The starting design was a 112-residue nanobody set against a DUF2283 domain-containing protein from a Candidatus Lokiarchaeota archaeon. Every structure and binding effect described here was computed, and none was measured. Residues are numbered sequentially along each chain, without an antibody numbering scheme.

The target sequence, which may be one domain of the protein: MIAVEKRKEELDFNFKFKTYSNGQLAVFLRDNNGFPIAEISIRDDNVDMNIDEFIFKDYSENITLAEMLYDSNLIKSSNRFVLIGKHLCPICQIVT

The starting nanobody: EVQLVESGGGLVQAGGSLRLSCVASGIRFKYHAVAWYRQPPGNERDWVATIKLSLILYADSVKGRFTVSRDNAKNTLYLQMNSLEPEDTATYYCWDHTLEIWGQGTLVTVSS

In silico complex, binder last:
């Protein structure tokens, strides 16, 4: 998937999309100057997902950022979860 | 300061009901994986139930009798316990799996 940046007026960040080596969607946040903020996705070779789905890393360094993303309605979580280590991570999509 | 505080424990007769509360302060746990555990006297802590977003899981021993819910406006997790049995006697703990913190517990005693 070609990287696609989506931007709302007055947001502090933009999405950057890449692809992990296993074909899963990789989702990054960058600030308005293009500098990296976070990697909000995580890959899992044992999980099948749609091309527009990613495993949302909503723990550890991303705890506060995840709260903001959930509150903003910029991501849509599914009823599907993946166990990454000890963390239940939802499979999500970016809202277009 | 981040804290989880359980309440609602007490003495109840078998067949009765109680509702436990776990109030979080210093954080919003709305999107966290949060769980109830219980520790019977002289035993280890046993998992009871977990909630994460729309996902709710129960231990087999409590399915159909216990219900977990969350009130995000009050930053509170609930455990509704019905059809209580003496084997449900334990200290009940709230656990935030995302932050790895425990509450102090609330004692439930079910008499026959």
């Amino acid at each position: 998937m070609i990287a696609v940046e989506k931007r709302k007026e007055e947001l502090d960040f933009n999405f950057k999309f890449k692809t992990y080596s296993n074909g899963q969607l990789a989702v990054f946040l960058r600030d308005n100057n293009g500098f990296p903020i976070a990697e909000i996705s995580i890959r899992d070779d044992n999980v099948d997902m749609n091309i527009d789905e990613f495993i949302f890393k909503d723990y550890s360094e991303n705890i506060t950022l995840a709260e903001m993303l959930y509150d903003s309605n910029l991501i849509k979580s599914s009823n599907r979860f993946v166990l990454i280590g000890k963390h239940l991570c939802p499979i999500c999509q970016i809202v277009t | 300061e981040v804290q989880l505080v359980e309440s609602g424990g007490g003495l109840v007769q078998a067949g009765g009901s109680l509702r436990l509360s776990c109030v979080a302060s210093g954080i919003r746990f709305k999107y966290h994986a949060v769980a109830w555990y219980r520790q019977p006297p002289g035993n280890e802590r046993d998992w009871v139930a977990t909630i994460k977003l729309s996902l709710i899981l129960y231990a087999d021993s409590v399915k159909g009798r216990f219900t977990v819910s969350r009130d995000n406006a009050k930053n509170t997790l609930y455990l509704q316990m019905n059809s209580l049995e003496p084997e449900d006697t334990a200290t009940y703990y709230c656990w935030d799996h995302t932050l790895e913190i425990w509450g102090q517990g609330t004692l439930v005693t079910v008499s026959s």

All three binding loops reached the target. CDR1 lay against a helix, where the binder's R28 made salt bridges with the target's E67 and D71, and its Y31 rested on E67, Y70 and D71 while hydrogen bonding to D71. From CDR2, L53 nestled against the target's Y70, F81 and P90, L55 leaned on F81, and S54 hydrogen bonded to N79. Beside them, the binder's K52 paired with the target's D58, lay along F81 and hydrogen bonded to the backbone of L88. From CDR3, T98 touched the target's I63, while H97 and E100 engaged its K86 through a backbone hydrogen bond and a salt bridge, respectively. This nanobody was the first working design, and each mutant was built from and compared with the working design of the moment.

The first mutant, L53F in CDR2, was predicted to compromise binding. Leucine had fitted against the target's Y70, F81 and P90, but with phenylalanine the nanobody could not be placed reliably on the target. An aromatic ring might seem a natural partner for such a patch, yet it is longer and more rigid than leucine and may not have suited the space. L53 stayed.

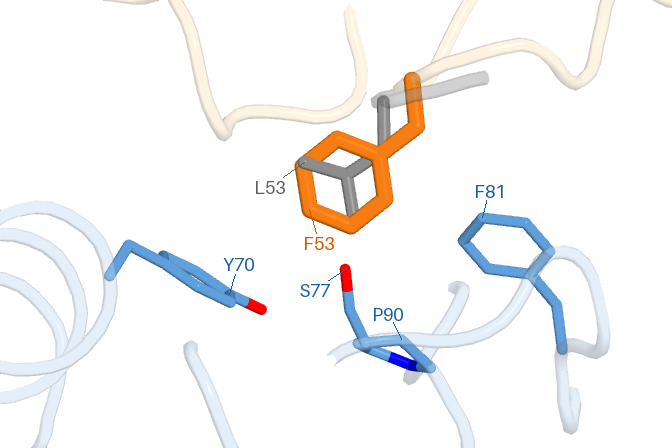
L53F beside the target's Y70, S77, F81 and P90, with the old side chain in gray, the new one in orange and target residues in blue. Throughout, dashed lines are the polar contacts of just the one model drawn; the text follows the consensus of the predictions, so the two can differ.

Judged against the working design, H97L in CDR3 conferred improved binding in the prediction. Histidine had lain against the target's K86 and hydrogen bonded to its backbone, whereas leucine only grazed K86 and H87. The contacts did not explain the gain, though they suggested that the histidine's hydrogen bond was dispensable. The H97L mutant became the working design.

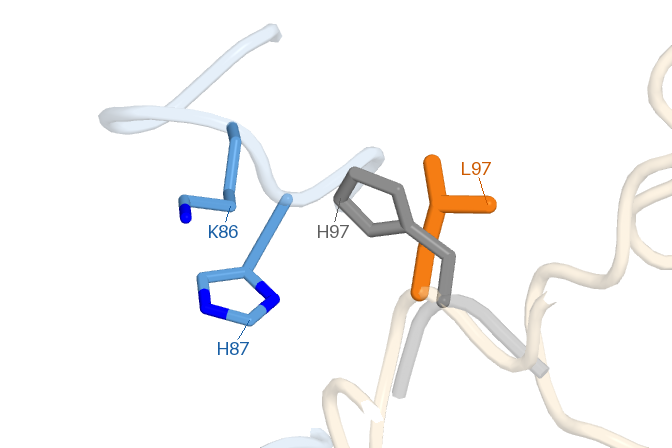
H97L with the target's K86 and H87.

With Y31N/L97T, computed binding came out far weaker. Y31 in CDR1 had spanned E67, Y70 and D71 on the target's helix, while L97 had made only glancing contact with K86 and H87. The mutant had no dependable binding position in which to examine their replacements. Asparagine can hydrogen bond but lacks tyrosine's reach and broad face, making it the likelier culprit, although the two substitutions were not tested separately. Both were dropped.

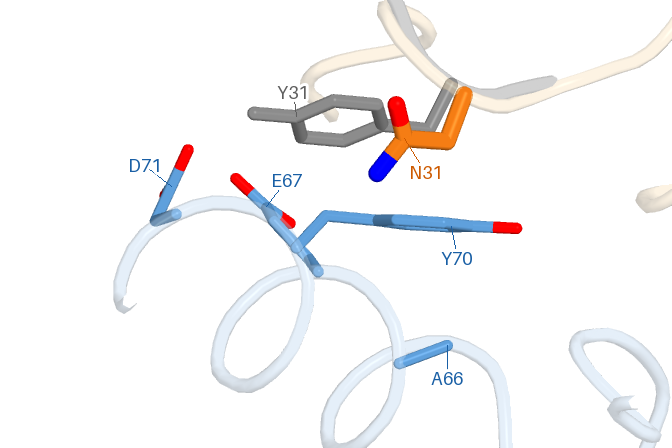
Y31N, with the mutant laid onto the earlier design's pose, near the target's A66, E67, Y70 and D71.

The predicted affinity of F29I sank below that of the working design. Neither phenylalanine nor isoleucine kept up a contact with the target from this CDR1 position, yet the nanobody sat differently after the substitution. F29 may have supported the loop from within, helping to aim its neighbors R28 and Y31 at the helix. It was retained.

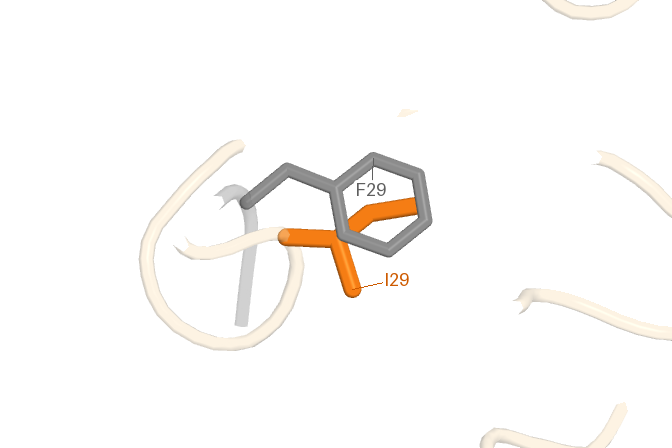
F29I, with the old binder laid onto the new pose and no target residue close enough to be drawn.

Making L53I was expected to impair binding. Of the target's Y70, F81 and P90, all touched by leucine, isoleucine kept only Y70. Over in CDR1, the binder's R28 also lost its contact with E67 and both salt bridges. The two side chains have the same atoms, but isoleucine branches closer to the backbone, which probably left it unable to fill the same space. Being hydrophobic was apparently not enough here, and leucine remained.

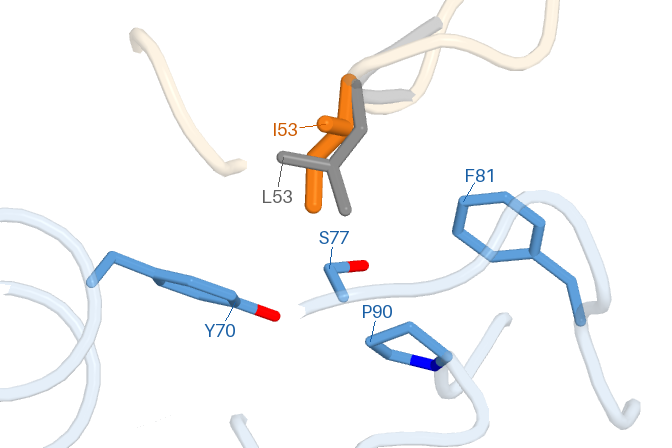
L53I among the target's Y70, S77, F81 and P90.

Set against the working design, R28K brought essentially no change in modelled binding. Lysine reproduced what arginine had done, lying against the target's E67 and forming salt bridges with E67 and D71, although a bridge from the binder's K30 to D71 disappeared. This acidic stretch of helix seemed to accept either long, positively charged side chain. With nothing gained, the working design kept R28.

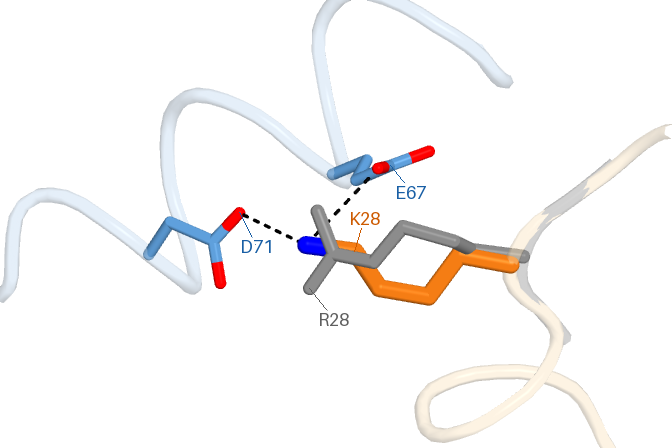
R28K facing the target's E67 and D71.

With T50S in CDR2, predicted binding was weaker. Threonine had just brushed the target's L88, and serine, one methyl group smaller, made no lasting contact. That methyl may have helped cover the hydrophobic L88 or steadied nearby binder residues, but such a faint contact offered only a partial explanation. T50 was kept.

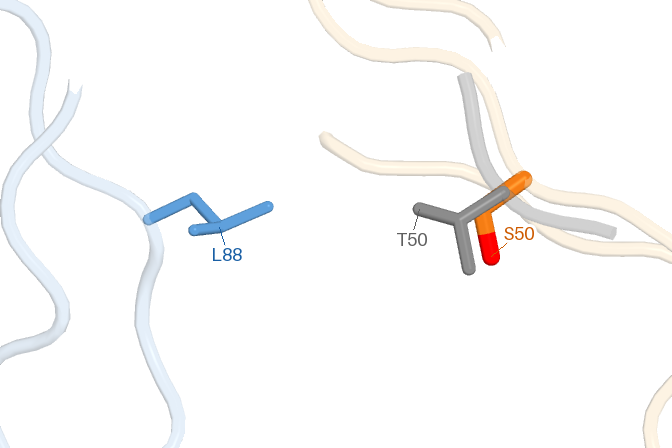
T50S near the target's L88.

The computed affinity of S54D/L97N rose above that of the working design. In CDR2, serine's hydrogen bond to the target's N79 gave way to a light touch from aspartate. In CDR3, asparagine replaced leucine's loose contacts with a hydrogen bond to the backbone of the target's K86. Two salt bridges were lost, from the binder's K30 to D71 and from its E100 to K86.

An amide is well suited to pairing with exposed backbone, so N97 may have helped. Still, histidine had bonded to the same residue and been outdone by leucine, and neither new substitution was tested alone, so the credit could not be assigned. Both entered the working design.

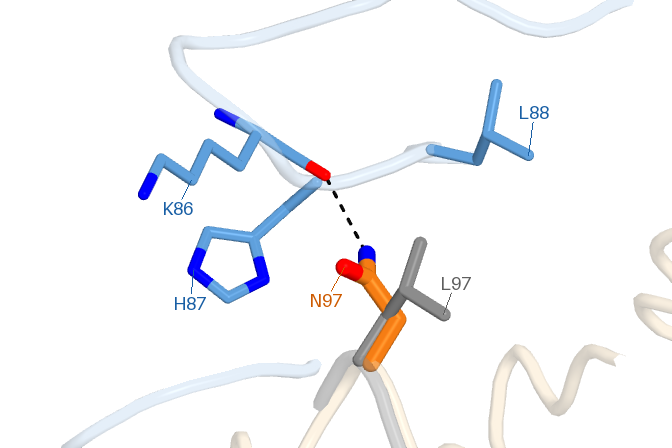
L97N with the target's K86, H87 and L88.

Introducing L55D in CDR2 was predicted to compromise binding severely. Aspartate still lay against the target's F81, as leucine had, and the binder's E100 even gained a hydrogen bond and close contact with H87. The likely problem was chemical: a carboxylate pressed against a phenyl ring gives up water without finding a good partner, and this one also sat next to the binder's negative D54. Leucine was left in place.

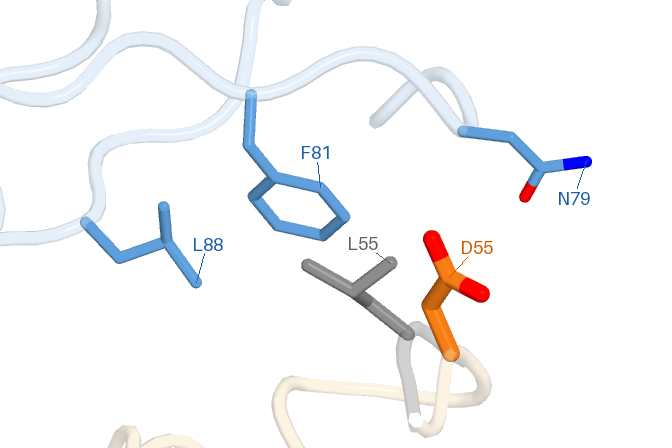
L55D beside the target's N79, F81 and L88.

Relative to the working design, Y31P gave greatly diminished binding in the model. Tyrosine had covered the target's E67, Y70 and D71 and hydrogen bonded to D71, whereas the proline mutant settled into no trustworthy arrangement. Proline offers neither a broad aromatic face nor a hydroxyl, and its constrained backbone may also have distorted CDR1. As a single substitution, it showed that changing Y31 alone could undo the predicted interface. It was discarded.

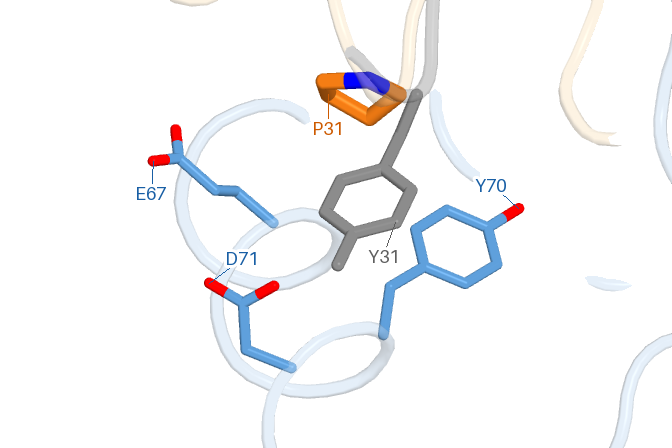
Y31P with the target's E67, Y70 and D71.

With L55Y, modelled binding came out weaker. Tyrosine kept leucine's contact with the target's F81 and extended to L88, and the binder's E100 regained its salt bridge with K86. Those additions did not account for the decline. Perhaps the ring fitted awkwardly, or its hydroxyl was unwelcome on a hydrophobic surface. The working design was unchanged.

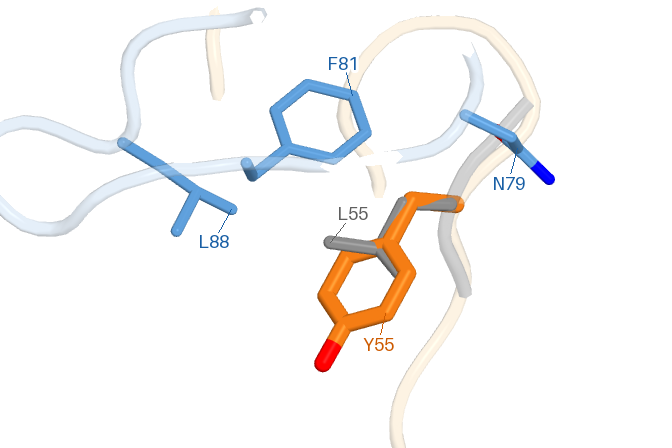
L55Y alongside the target's N79, F81 and L88.

The predicted affinity of L53V/N97I fell far below that of the working design. Valine held on to none of leucine's contacts with the target's Y70, F81 and P90. Isoleucine rested against the target's K86 but could not make asparagine's backbone hydrogen bond, and the binder's Y31 slipped off E67 and D71. Either substitution could have contributed, though the short, branched valine fitted the pattern of L53I, where a poorer fit also came with lost CDR1 contacts. Neither was carried forward.

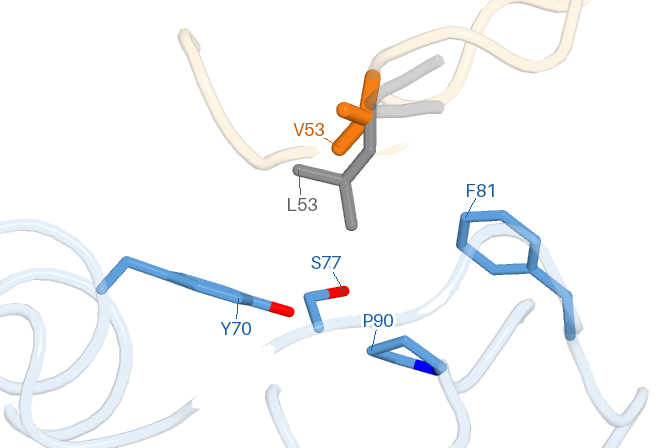
L53V with the target's Y70, S77, F81 and P90.

Substituting L55F was expected to weaken binding. Like tyrosine, phenylalanine touched the target's F81 and L88 where leucine had touched F81 alone. Since it has no hydroxyl, that group was unlikely to be the whole problem with L55Y. Taken with L55D, the results suggested a preference for a nonpolar side chain of moderate size, and L55 stayed.

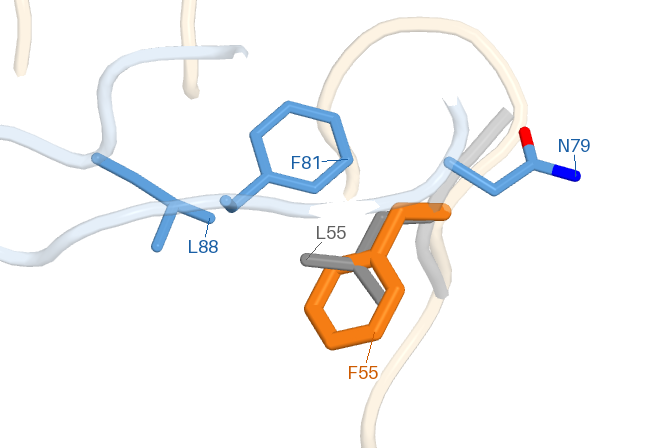
L55F next to the target's N79, F81 and L88.

Compared with the working design, K52M in CDR2 conferred much poorer predicted binding. Lysine had been doing several jobs, lying along the target's F81 and L88, forming a salt bridge with D58 and hydrogen bonding to the backbone of L88. With methionine, no reliable complex emerged. Methionine is similarly long and flexible but has no charged tip, so the polar interactions were probably what made lysine so valuable. K52 was retained.

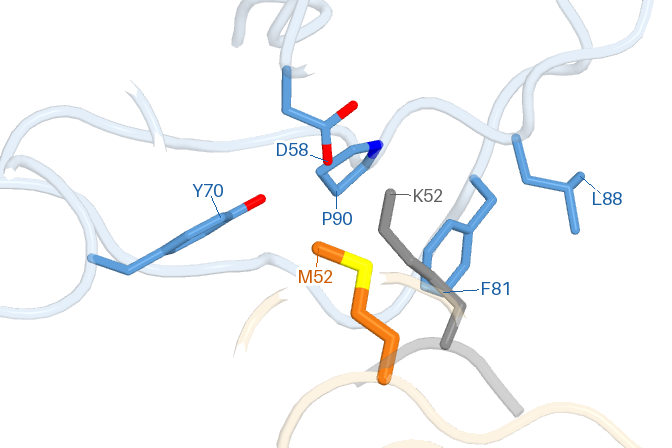
K52M among the target's D58, Y70, F81, L88 and P90.

With A33Q in CDR1, computed binding came out stronger. Alanine had made no persistent contact with the target. Glutamine reached across to lie against the target's L88 and hydrogen bond to the backbone of both K86 and L88, while a contact between the binder's T98 and the target's Y59 was lost. An amide can both donate and accept hydrogen bonds, and on a side chain this long it seemed well matched to the exposed backbone where a target loop runs into a strand. A33Q joined the working design.

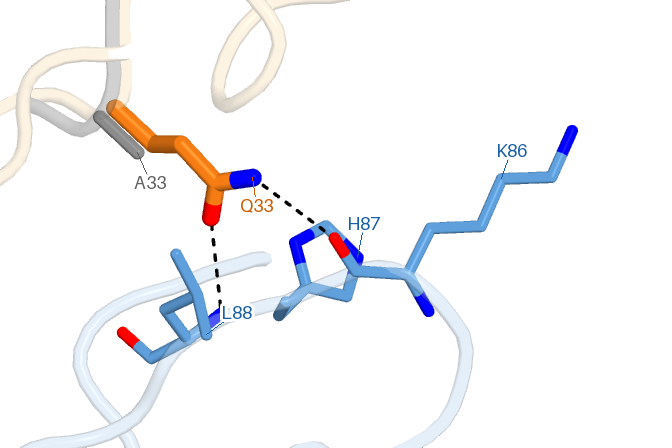
A33Q with the target's K86, H87 and L88.

The modelled affinity of K30R/Y31D dropped below that of the working design. Arginine turned lysine's faint contact with the target's D71 into a salt bridge, but aspartate touched only Y70, giving up tyrosine's hold on E67 and D71. Elsewhere, the binder's L55 gained contact with L88 and its N97 hydrogen bonded to H87, while R28 no longer lay against E67. The substitutions were not separated, but losing the ring and placing a negative charge beside two acidic residues plausibly outweighed the new bridge. Both were dropped.

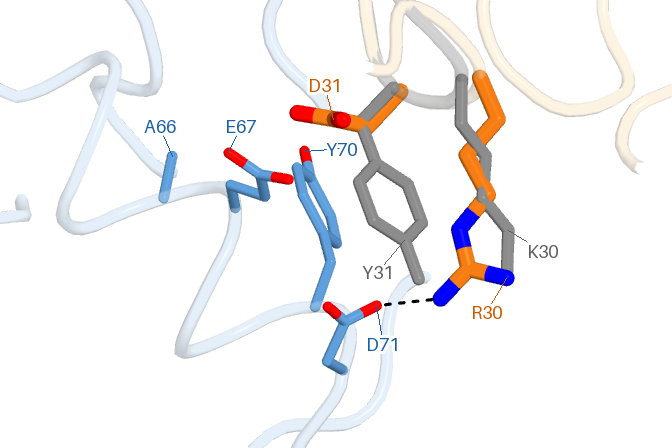
K30R/Y31D beside the target's A66, E67, Y70 and D71.

The best design overall was therefore A33Q/S54D/H97N, with position 97 having passed through leucine along the way. Its predicted binding was far better than that of the starting nanobody, and its interface was modelled with confidence.

Its sequence: EVQLVESGGGLVQAGGSLRLSCVASGIRFKYHQVAWYRQPPGNERDWVATIKLDLILYADSVKGRFTVSRDNAKNTLYLQMNSLEPEDTATYYCWDNTLEIWGQGTLVTVSS

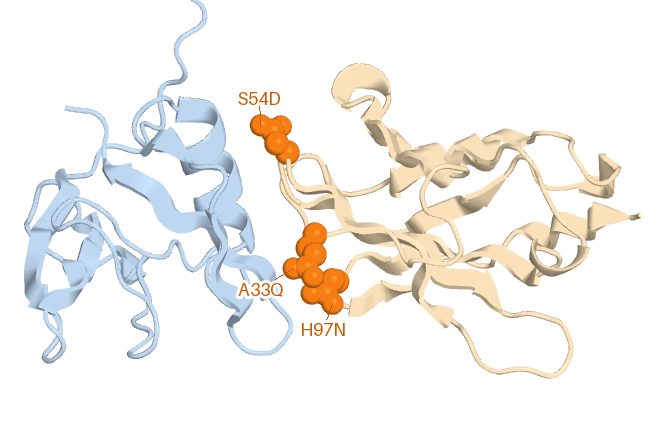
The whole final complex, with the target in pale blue, the binder in pale orange and the side chains that differ from the start as orange spheres.

For this target, the predictions favored a binder that matched three neighboring surfaces. The helix bearing E67, Y70 and D71 was best served by tyrosine at binder position 31 and a positive charge at 28, either arginine or lysine. The hydrophobic patch around the target's Y70, F81, L88 and P90 favored leucine at binder positions 53 and 55, with K52 lying across it to reach D58 and the backbone of L88. The target's backbone at K86 and L88 suited glutamine at binder position 33. N97 also bonded to K86, although its benefit was shown only together with D54. The binder's T98 and L99 completed the interface against the target's I63 but were never varied.

The predictions argued against replacing Y31 with a small residue, removing the charge at 52, putting an aromatic ring or a side chain that branches near the backbone at 53, and putting a ring or an acid at 55. They also favored keeping F29 and T50, despite how little either touched the target. Extra contacts alone were no guarantee of stronger predicted binding, which seemed to depend on each side chain having the shape and chemistry for its spot.